# Refining a nanobody against a bacterial zinc finger protein

Target, a bacterial Ogr/Delta-type zinc finger domain-containing protein: MDQKPTCPHCGTEMKKWRTPEYSTWTSNFQWVCFNDECPYYVRGWDWIWKEQGVKASYRHRLDPATGTTGPLPAWDKDAHKDQIIEE

Starting nanobody (VHH): ELQLVESGGGLVQAGGSLTVSCAASGDISSFDILGWSRQAPGKERELVAEIFDYGPNSYADTVKGRFTISRDNAKNTLYLQMNSLKPEDTAMYYCAANRFLRYGFTAHWGQGTQVTVSG

The site on the target included a loop carrying P20 and Y22 to T26, helical residues Y40, I48, E51 and Q52, and strand residues Y58, R61 and G67 to P73, with T66, W75 and H80 in other loops.

Below, target residues are always labelled as such, and all others belong to the nanobody. Numbering is sequential along each chain rather than by an antibody scheme. Each step made substitutions in the template, the best design up to that point. All structures and outcomes were computed rather than measured, and real binding may differ.

## Step 1: Y54R and Y103L

Two tyrosines were replaced, Y54 in CDR2 by arginine and Y103 in CDR3 by leucine. Their contacts were unknown, because the starting design could not be placed reliably on the target. Benchmarked against the template, the variant ranked lower for predicted binding. Its placement was also uncertain, so no contacts explained the drop.

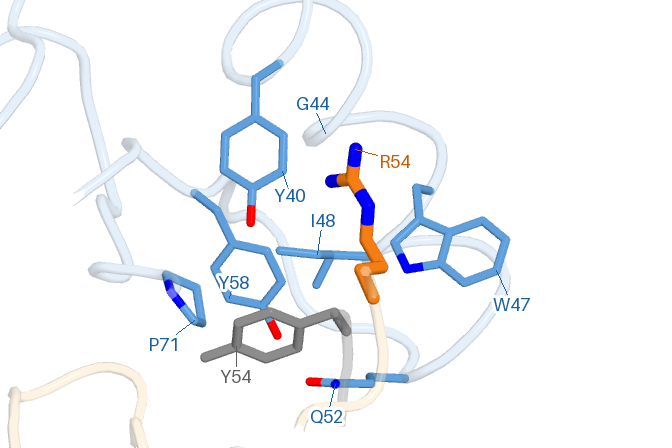
Y54R near target Y40, W47, I48 and Q52, with the old side chain gray, the new one orange and target residues blue. The close-ups each come from a single predicted structure, whose polar contacts are dashed; only those that persist from model to model count as bonds in the text.

## Step 2: E50Q and F52L

In CDR2, E50Q removed a negative charge and F52L an aromatic ring, neither with known partners. On the prediction alone, this variant may well bind less tightly than the template. It found no dependable pose, leaving the cause open.

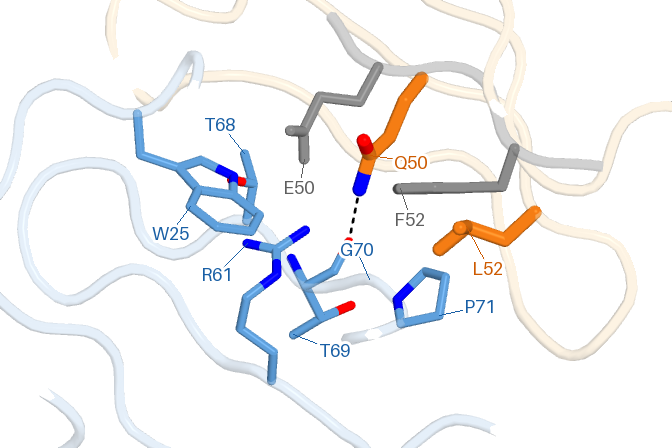
E50Q and F52L with target W25, R61 and T68 to P71.

## Step 3: D32L and F105R

D32L made an acidic CDR1 position hydrophobic, while F105R made an aromatic CDR3 position basic. The original contacts were again unknown. Against the target, the variant was predicted to perform worse than the template. Its pose stayed unresolved, and the starting design was kept.

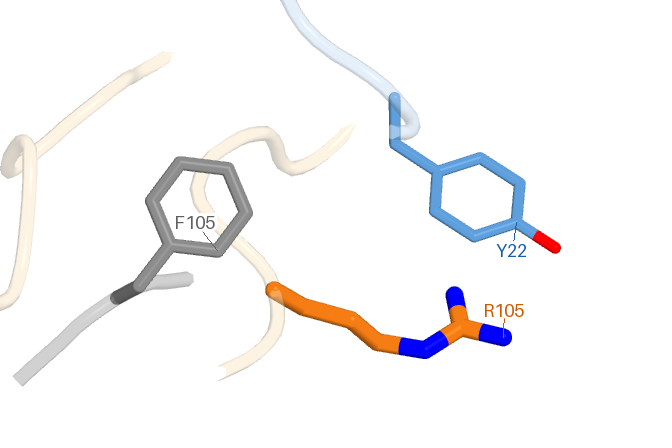
F105R beside target Y22, with the old binder laid onto the new pose.

## Step 4: G55E and Y103F

G55E gave CDR2 an acidic side chain, and Y103F removed a hydroxyl from CDR3. Neither old residue had assignable contacts. Compared with the template, the variant ranked higher for predicted binding and became the new template.

A credible pose now emerged. E55 hydrogen-bonded to target Y40 and lay against target Y40 and P71, whereas F103 made no consistent contact. Glutamate plausibly supplied an anchor that glycine could not, although the substitutions were not tested separately.

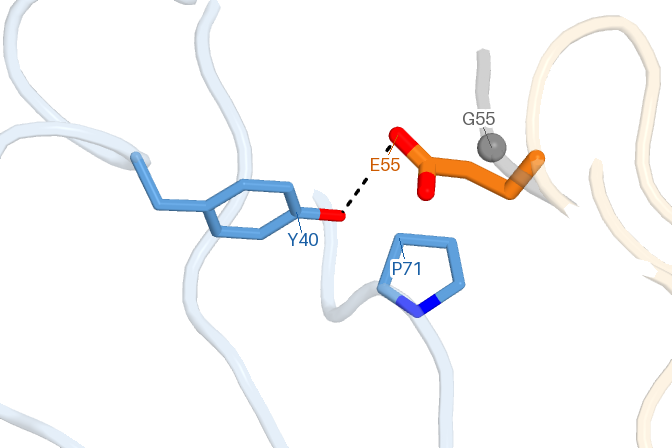
G55E with target Y40 and P71.

## Step 5: F52M and F105Y

F52, which rested on target G70 and P71, became methionine. F105, which lay against target P20 and L72, became tyrosine. Going by the prediction, this variant may well bind far less tightly than the template. The pose became uncertain. A flexible chain may have covered the target's strand less well than a flat ring, or position 105 may have lacked room for a hydroxyl.

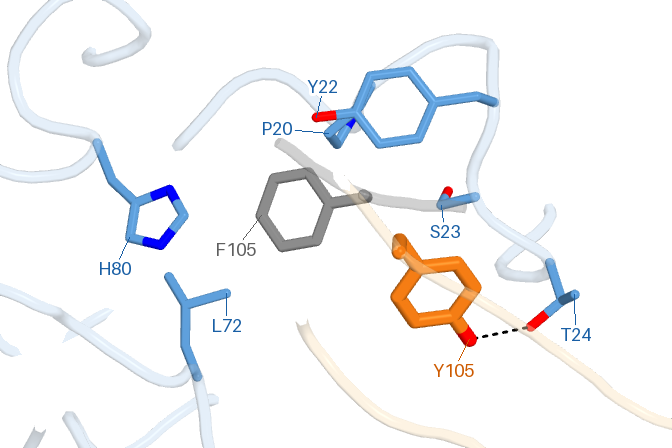
F105Y among target P20, Y22, S23 and L72.

## Step 6: S58F and F105W

S58 in CDR2, hydrogen-bonded to the backbone of target T69, became phenylalanine. F105, beside target P20 and L72, became tryptophan. In the model, the variant performed far worse than the template and had no reliable placement. Phenylalanine cannot make serine's side-chain hydrogen bond, and either larger ring may have crowded the interface.

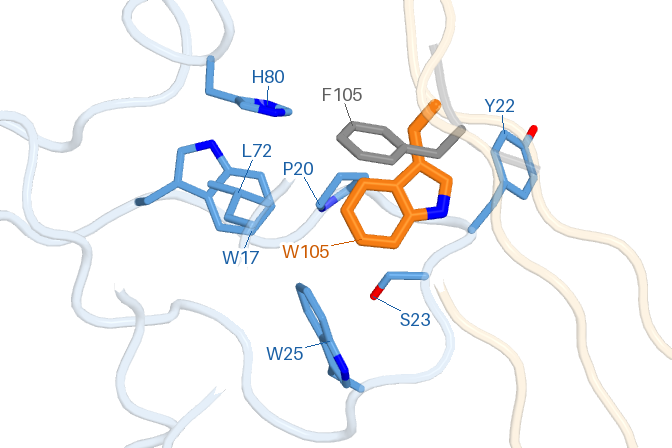
F105W among target W17, P20, Y22, W25 and L72.

## Step 7: F52L and N98Y

Leucine replaced the F52 ring over target G70 and P71. Tyrosine replaced N98 in CDR3, which touched and hydrogen-bonded to target T24. Benchmarked against the template, the variant ranked far lower for predicted binding. No clear pose remained. Tyrosine was perhaps too large for this close polar contact, though the lost ring could also have been responsible.

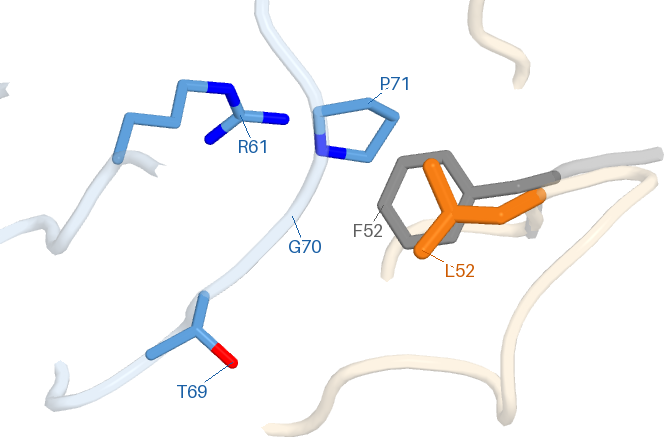
F52L with target R61 and T69 to P71, the variant laid onto the earlier design's pose.

## Step 8: E50I and D53S

E50, which hydrogen-bonded to target W25 and formed a salt bridge with target R61, became isoleucine. D53, also in CDR2, only grazed target Q52 and became serine. As modelled, the variant may well bind much more weakly than the template. Its contacts could not be assigned. Isoleucine can make neither of glutamate's polar interactions, so E50I was the likelier cause.

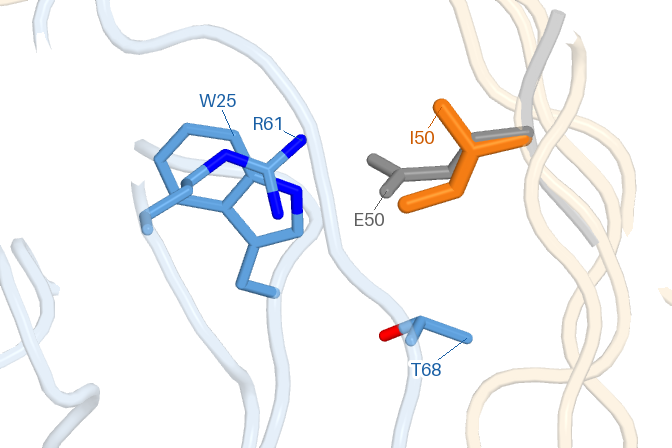
E50I with target W25, R61 and T68, the variant laid onto the earlier design's pose.

## Step 9: F52L and A107V

F52L, at the contact with target G70 and P71, was paired with A107V in CDR3, where alanine sat against target S23. Against the target, the variant was predicted to perform far worse than the template. It lacked a settled pose. Leucine may have fitted the strand poorly, and branched valine may have needed more space than the target's loop allowed.

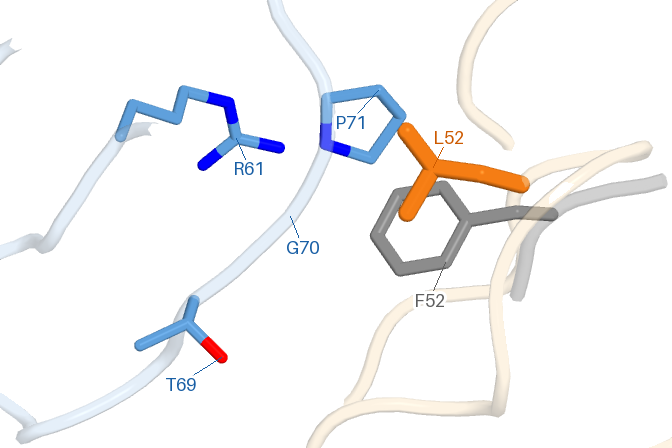
F52L near target G70 and P71, with the variant superimposed on the earlier design's pose.

## Step 10: E50D and F100H

E50D shortened the acid that reached target W25 and R61. F100H put a smaller, more polar ring where CDR3 met target P73. Set against the template, the variant ranked far lower for computed binding, with no trustworthy pose. Aspartate kept the charge but may have lacked the reach, while histidine may have been a poorer partner for proline's nonpolar ring.

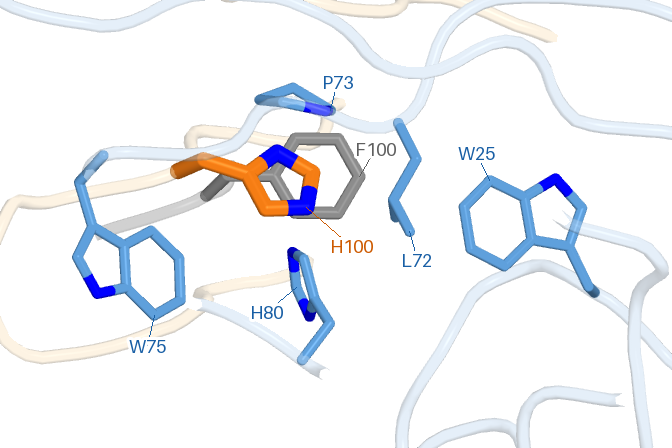
F100H among target W25, L72, P73, W75 and H80.

## Step 11: E55T and A107V

Threonine replaced E55, the partner of target Y40 and P71, and valine replaced A107 beside target S23. On the prediction alone, the variant may well bind less tightly than the template. Its position on the target was unclear. Threonine was possibly too short to reach target Y40, and crowding at position 107 may have contributed.

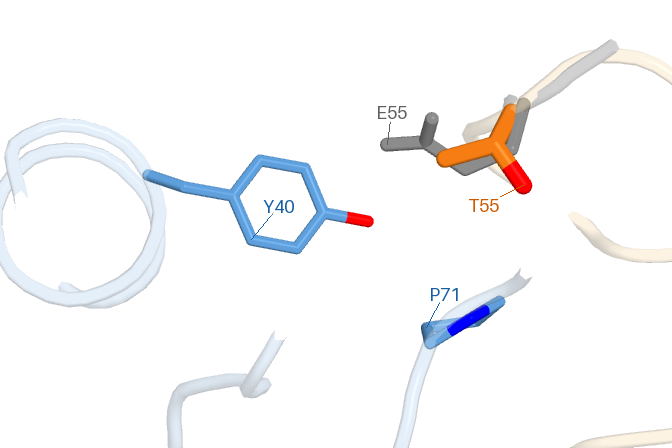
E55T with target Y40 and P71.

## Step 12: I33V, L101Q and A107I

I33V trimmed a CDR1 side chain resting on target W25. In CDR3, L101Q changed a residue that brushed target W75, and A107I enlarged the one against target S23. In the model, the variant performed far worse than the template and could not be placed with confidence. Every enlargement of A107 had accompanied a decline, suggesting limited room, though none was tested alone.

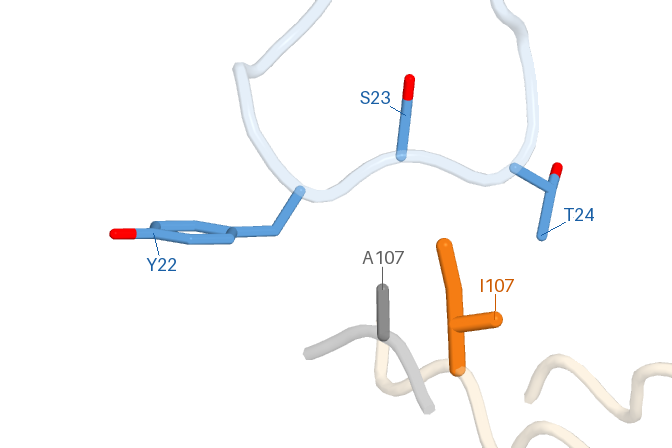
A107I beside target Y22, S23 and T24.

## Step 13: F52L and D53E

F52, over target G70 and P71, again became leucine, while D53, in marginal contact with target Q52, was lengthened to glutamate. Benchmarked against the template, the variant ranked far lower for predicted binding and gave no dependable pose. F52L had now fared poorly with several different partners. Glycine leaves the target backbone exposed, and a flat ring probably suited that surface and the adjoining proline.

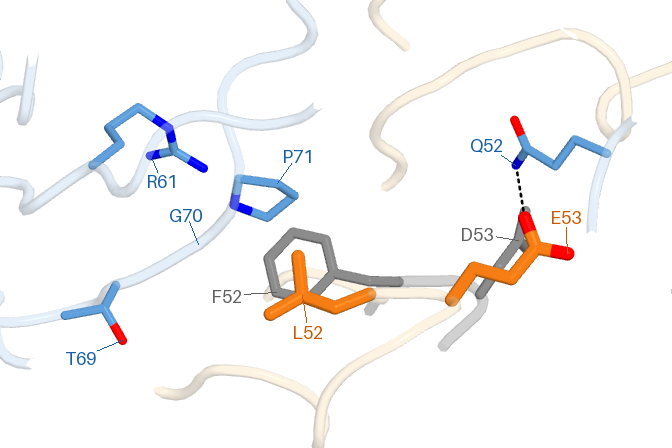
F52L and D53E with target Q52, R61 and T69 to P71.

## Step 14: E55Y, R102Y and F105M

Tyrosines replaced E55, hydrogen-bonded to target Y40, and R102 in CDR3, which skimmed target K55 and W75. Methionine replaced F105 against target P20 and L72. As modelled, the variant may well bind less tightly than the template. Its pose was uncertain. Losing the glutamate would fit step 11, but the other substitutions could not be excluded.

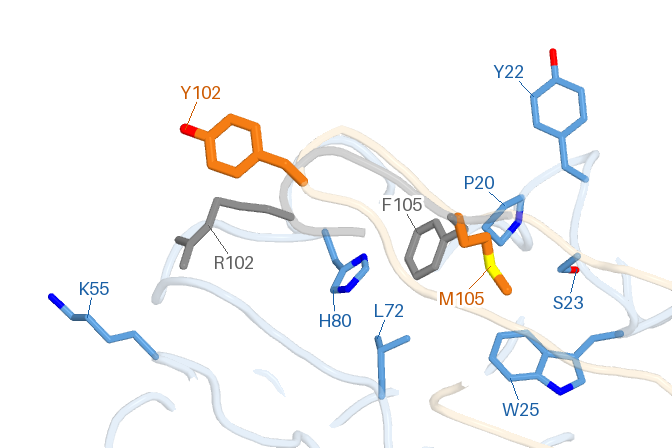
F105M and R102Y with target P20, Y22, K55 and L72.

## Step 15: N98Q and F105V

N98Q lengthened the amide that hydrogen-bonded to target T24. F105V put a small branched side chain in place of the ring against target P20 and L72. Against the target, the variant was predicted to perform far better than the template, and both substitutions were carried forward.

Q98 hydrogen-bonded to both the side chain and backbone of target T24 and pressed against target S23 and T24. V105 nestled against target P20, Y22 and S23. Elsewhere, R102 settled onto target W75, while A96 drew back from target T24. A longer amide and a smaller hydrophobic residue probably fitted CDR3 more closely to the target's loop, with the credit belonging to the pair.

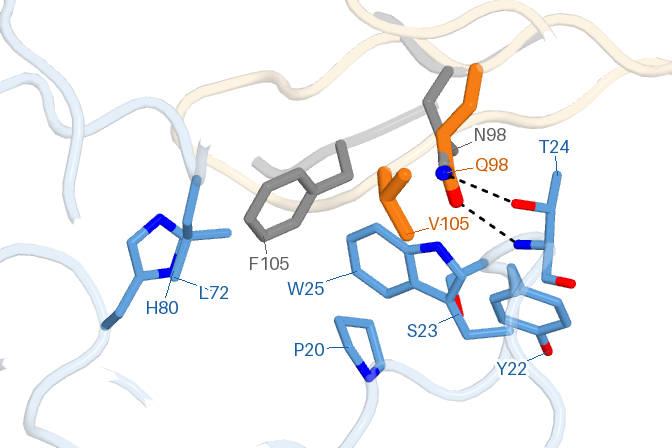
F105V and N98Q with target P20, Y22 to W25 and L72.

## Step 16: Y54F and L101K

Y54, lying against target W47, E51 and Q52, lost its hydroxyl. L101, at the edge of target W75, became lysine. Going by the prediction, the variant may well bind about as tightly as the template, which was retained.

F54 and K101 kept their predecessors' contacts. D53 gained a hydrogen bond to target Q52 and F100 reached target H80, without evident benefit. Both the hydroxyl and the leucine appeared dispensable.

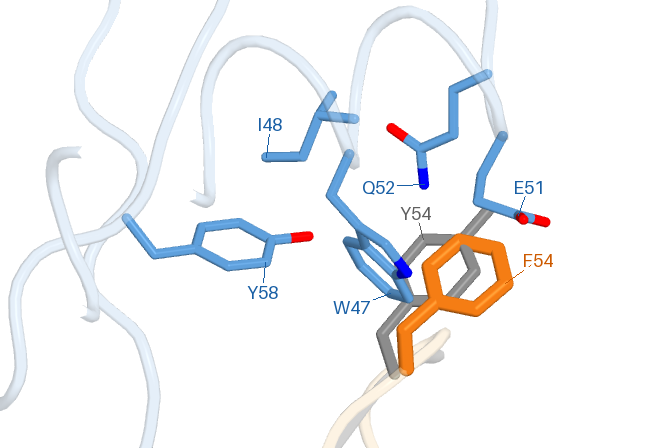
Y54F with target W47, I48, E51, Q52 and Y58.

## Step 17: Y54F, N57P and L101K

The same substitutions, facing the target's helix and its W75, were joined by N57P in CDR2, where asparagine had no lasting target contact. Compared with the template, this variant ranked higher for predicted binding and replaced it.

P57 made no lasting contact either, and K101 stayed peripheral, but F54 now also touched target I48 and Y58. Only N57P distinguished this variant from the previous one, so it accounted for the gain in this background. Proline restricts the backbone and may have held CDR2 in a shape that seated F54 better.

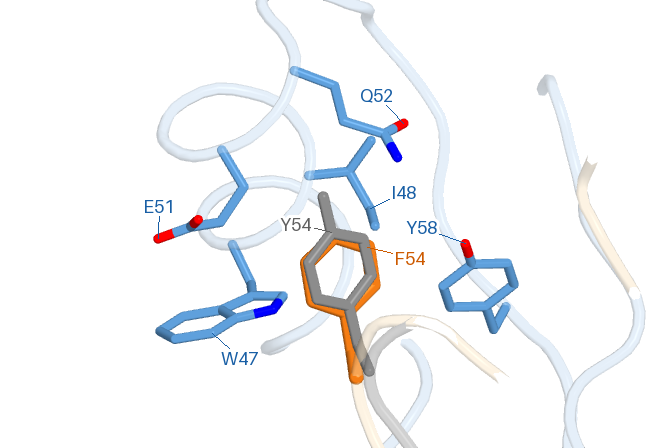
Y54F amid target W47, I48, E51, Q52 and Y58.

## Step 18: A96S and K101S

Serines replaced two CDR3 residues, A96 and K101, which only lightly touched target T24 and W75, respectively. In the model, the variant performed better than the template and was adopted.

S96 packed against target T24, while S101 remained at the fringe of target W75. The slightly larger side chain at position 96 may have filled a small gap, although removing the lysine could also have helped.

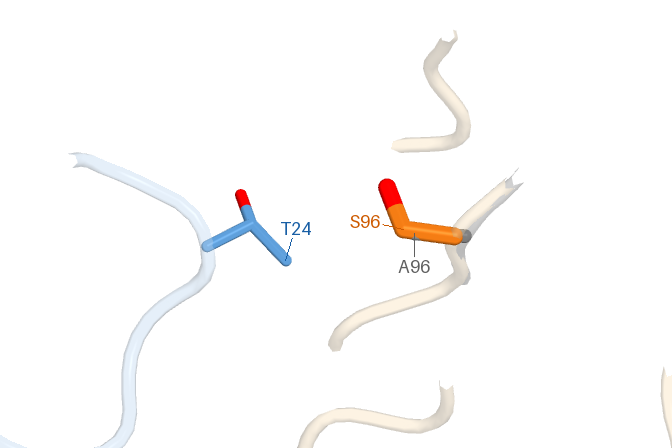
A96S beside target T24.

## The final design and what the target favors

The best design came from step 18: ELQLVESGGGLVQAGGSLTVSCAASGDISSFDILGWSRQAPGKERELVAEIFDFEPPSYADTVKGRFTISRDNAKNTLYLQMNSLKPEDTAMYYCSAQRFSRFGVTAHWGQGTQVTVSG

It carried Y54F, G55E, N57P, A96S, N98Q, L101S, Y103F and F105V. It ranked far above the starting nanobody for predicted binding and had a confidently modelled interface.

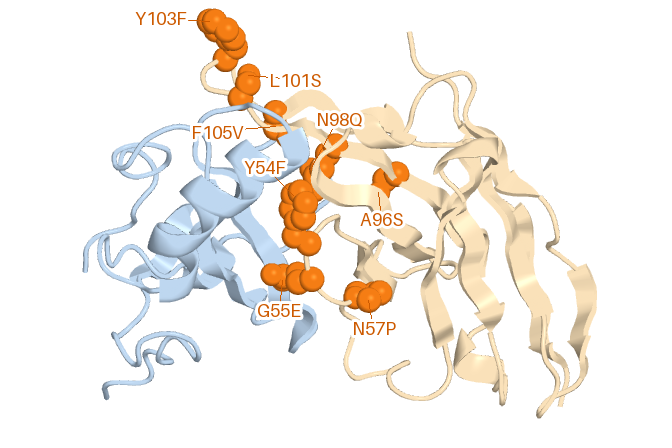
The final complex, with the target pale blue, the binder pale orange and side chains that differ from the start as orange spheres.

In CDR2, the predictions favored long acidic side chains, with E50 meeting target W25 and R61, and E55 meeting target Y40. They also favored aromatic rings, with F52 over target G70 and P71, and F54 against the target's helix and its Y58. S58 offered a small hydrogen-bonding partner for the backbone of target T69, and P57 seemed to help indirectly.

In CDR3, they favored a close fit to the target's loop, with the Q98 amide and small S96 at target T24, and compact, hydrophobic V105 at target Y22 and S23. Aromatic F100 covered target W25, L72 and P73, and R102 met target W75. In CDR1, D32 touched target P73 and I33 touched target W25. Framework residues L47, D61 and W109, never varied, contacted target T68, T66 and T24, respectively.

The predictions argued against shortening or neutralizing E50, replacing E55, removing the F52 ring, making position 100 more polar, or placing bulky side chains at 58, 98, 105 or 107. Because substitutions always came in combination, these preferences remained inferences, best supported where they recurred with different partners.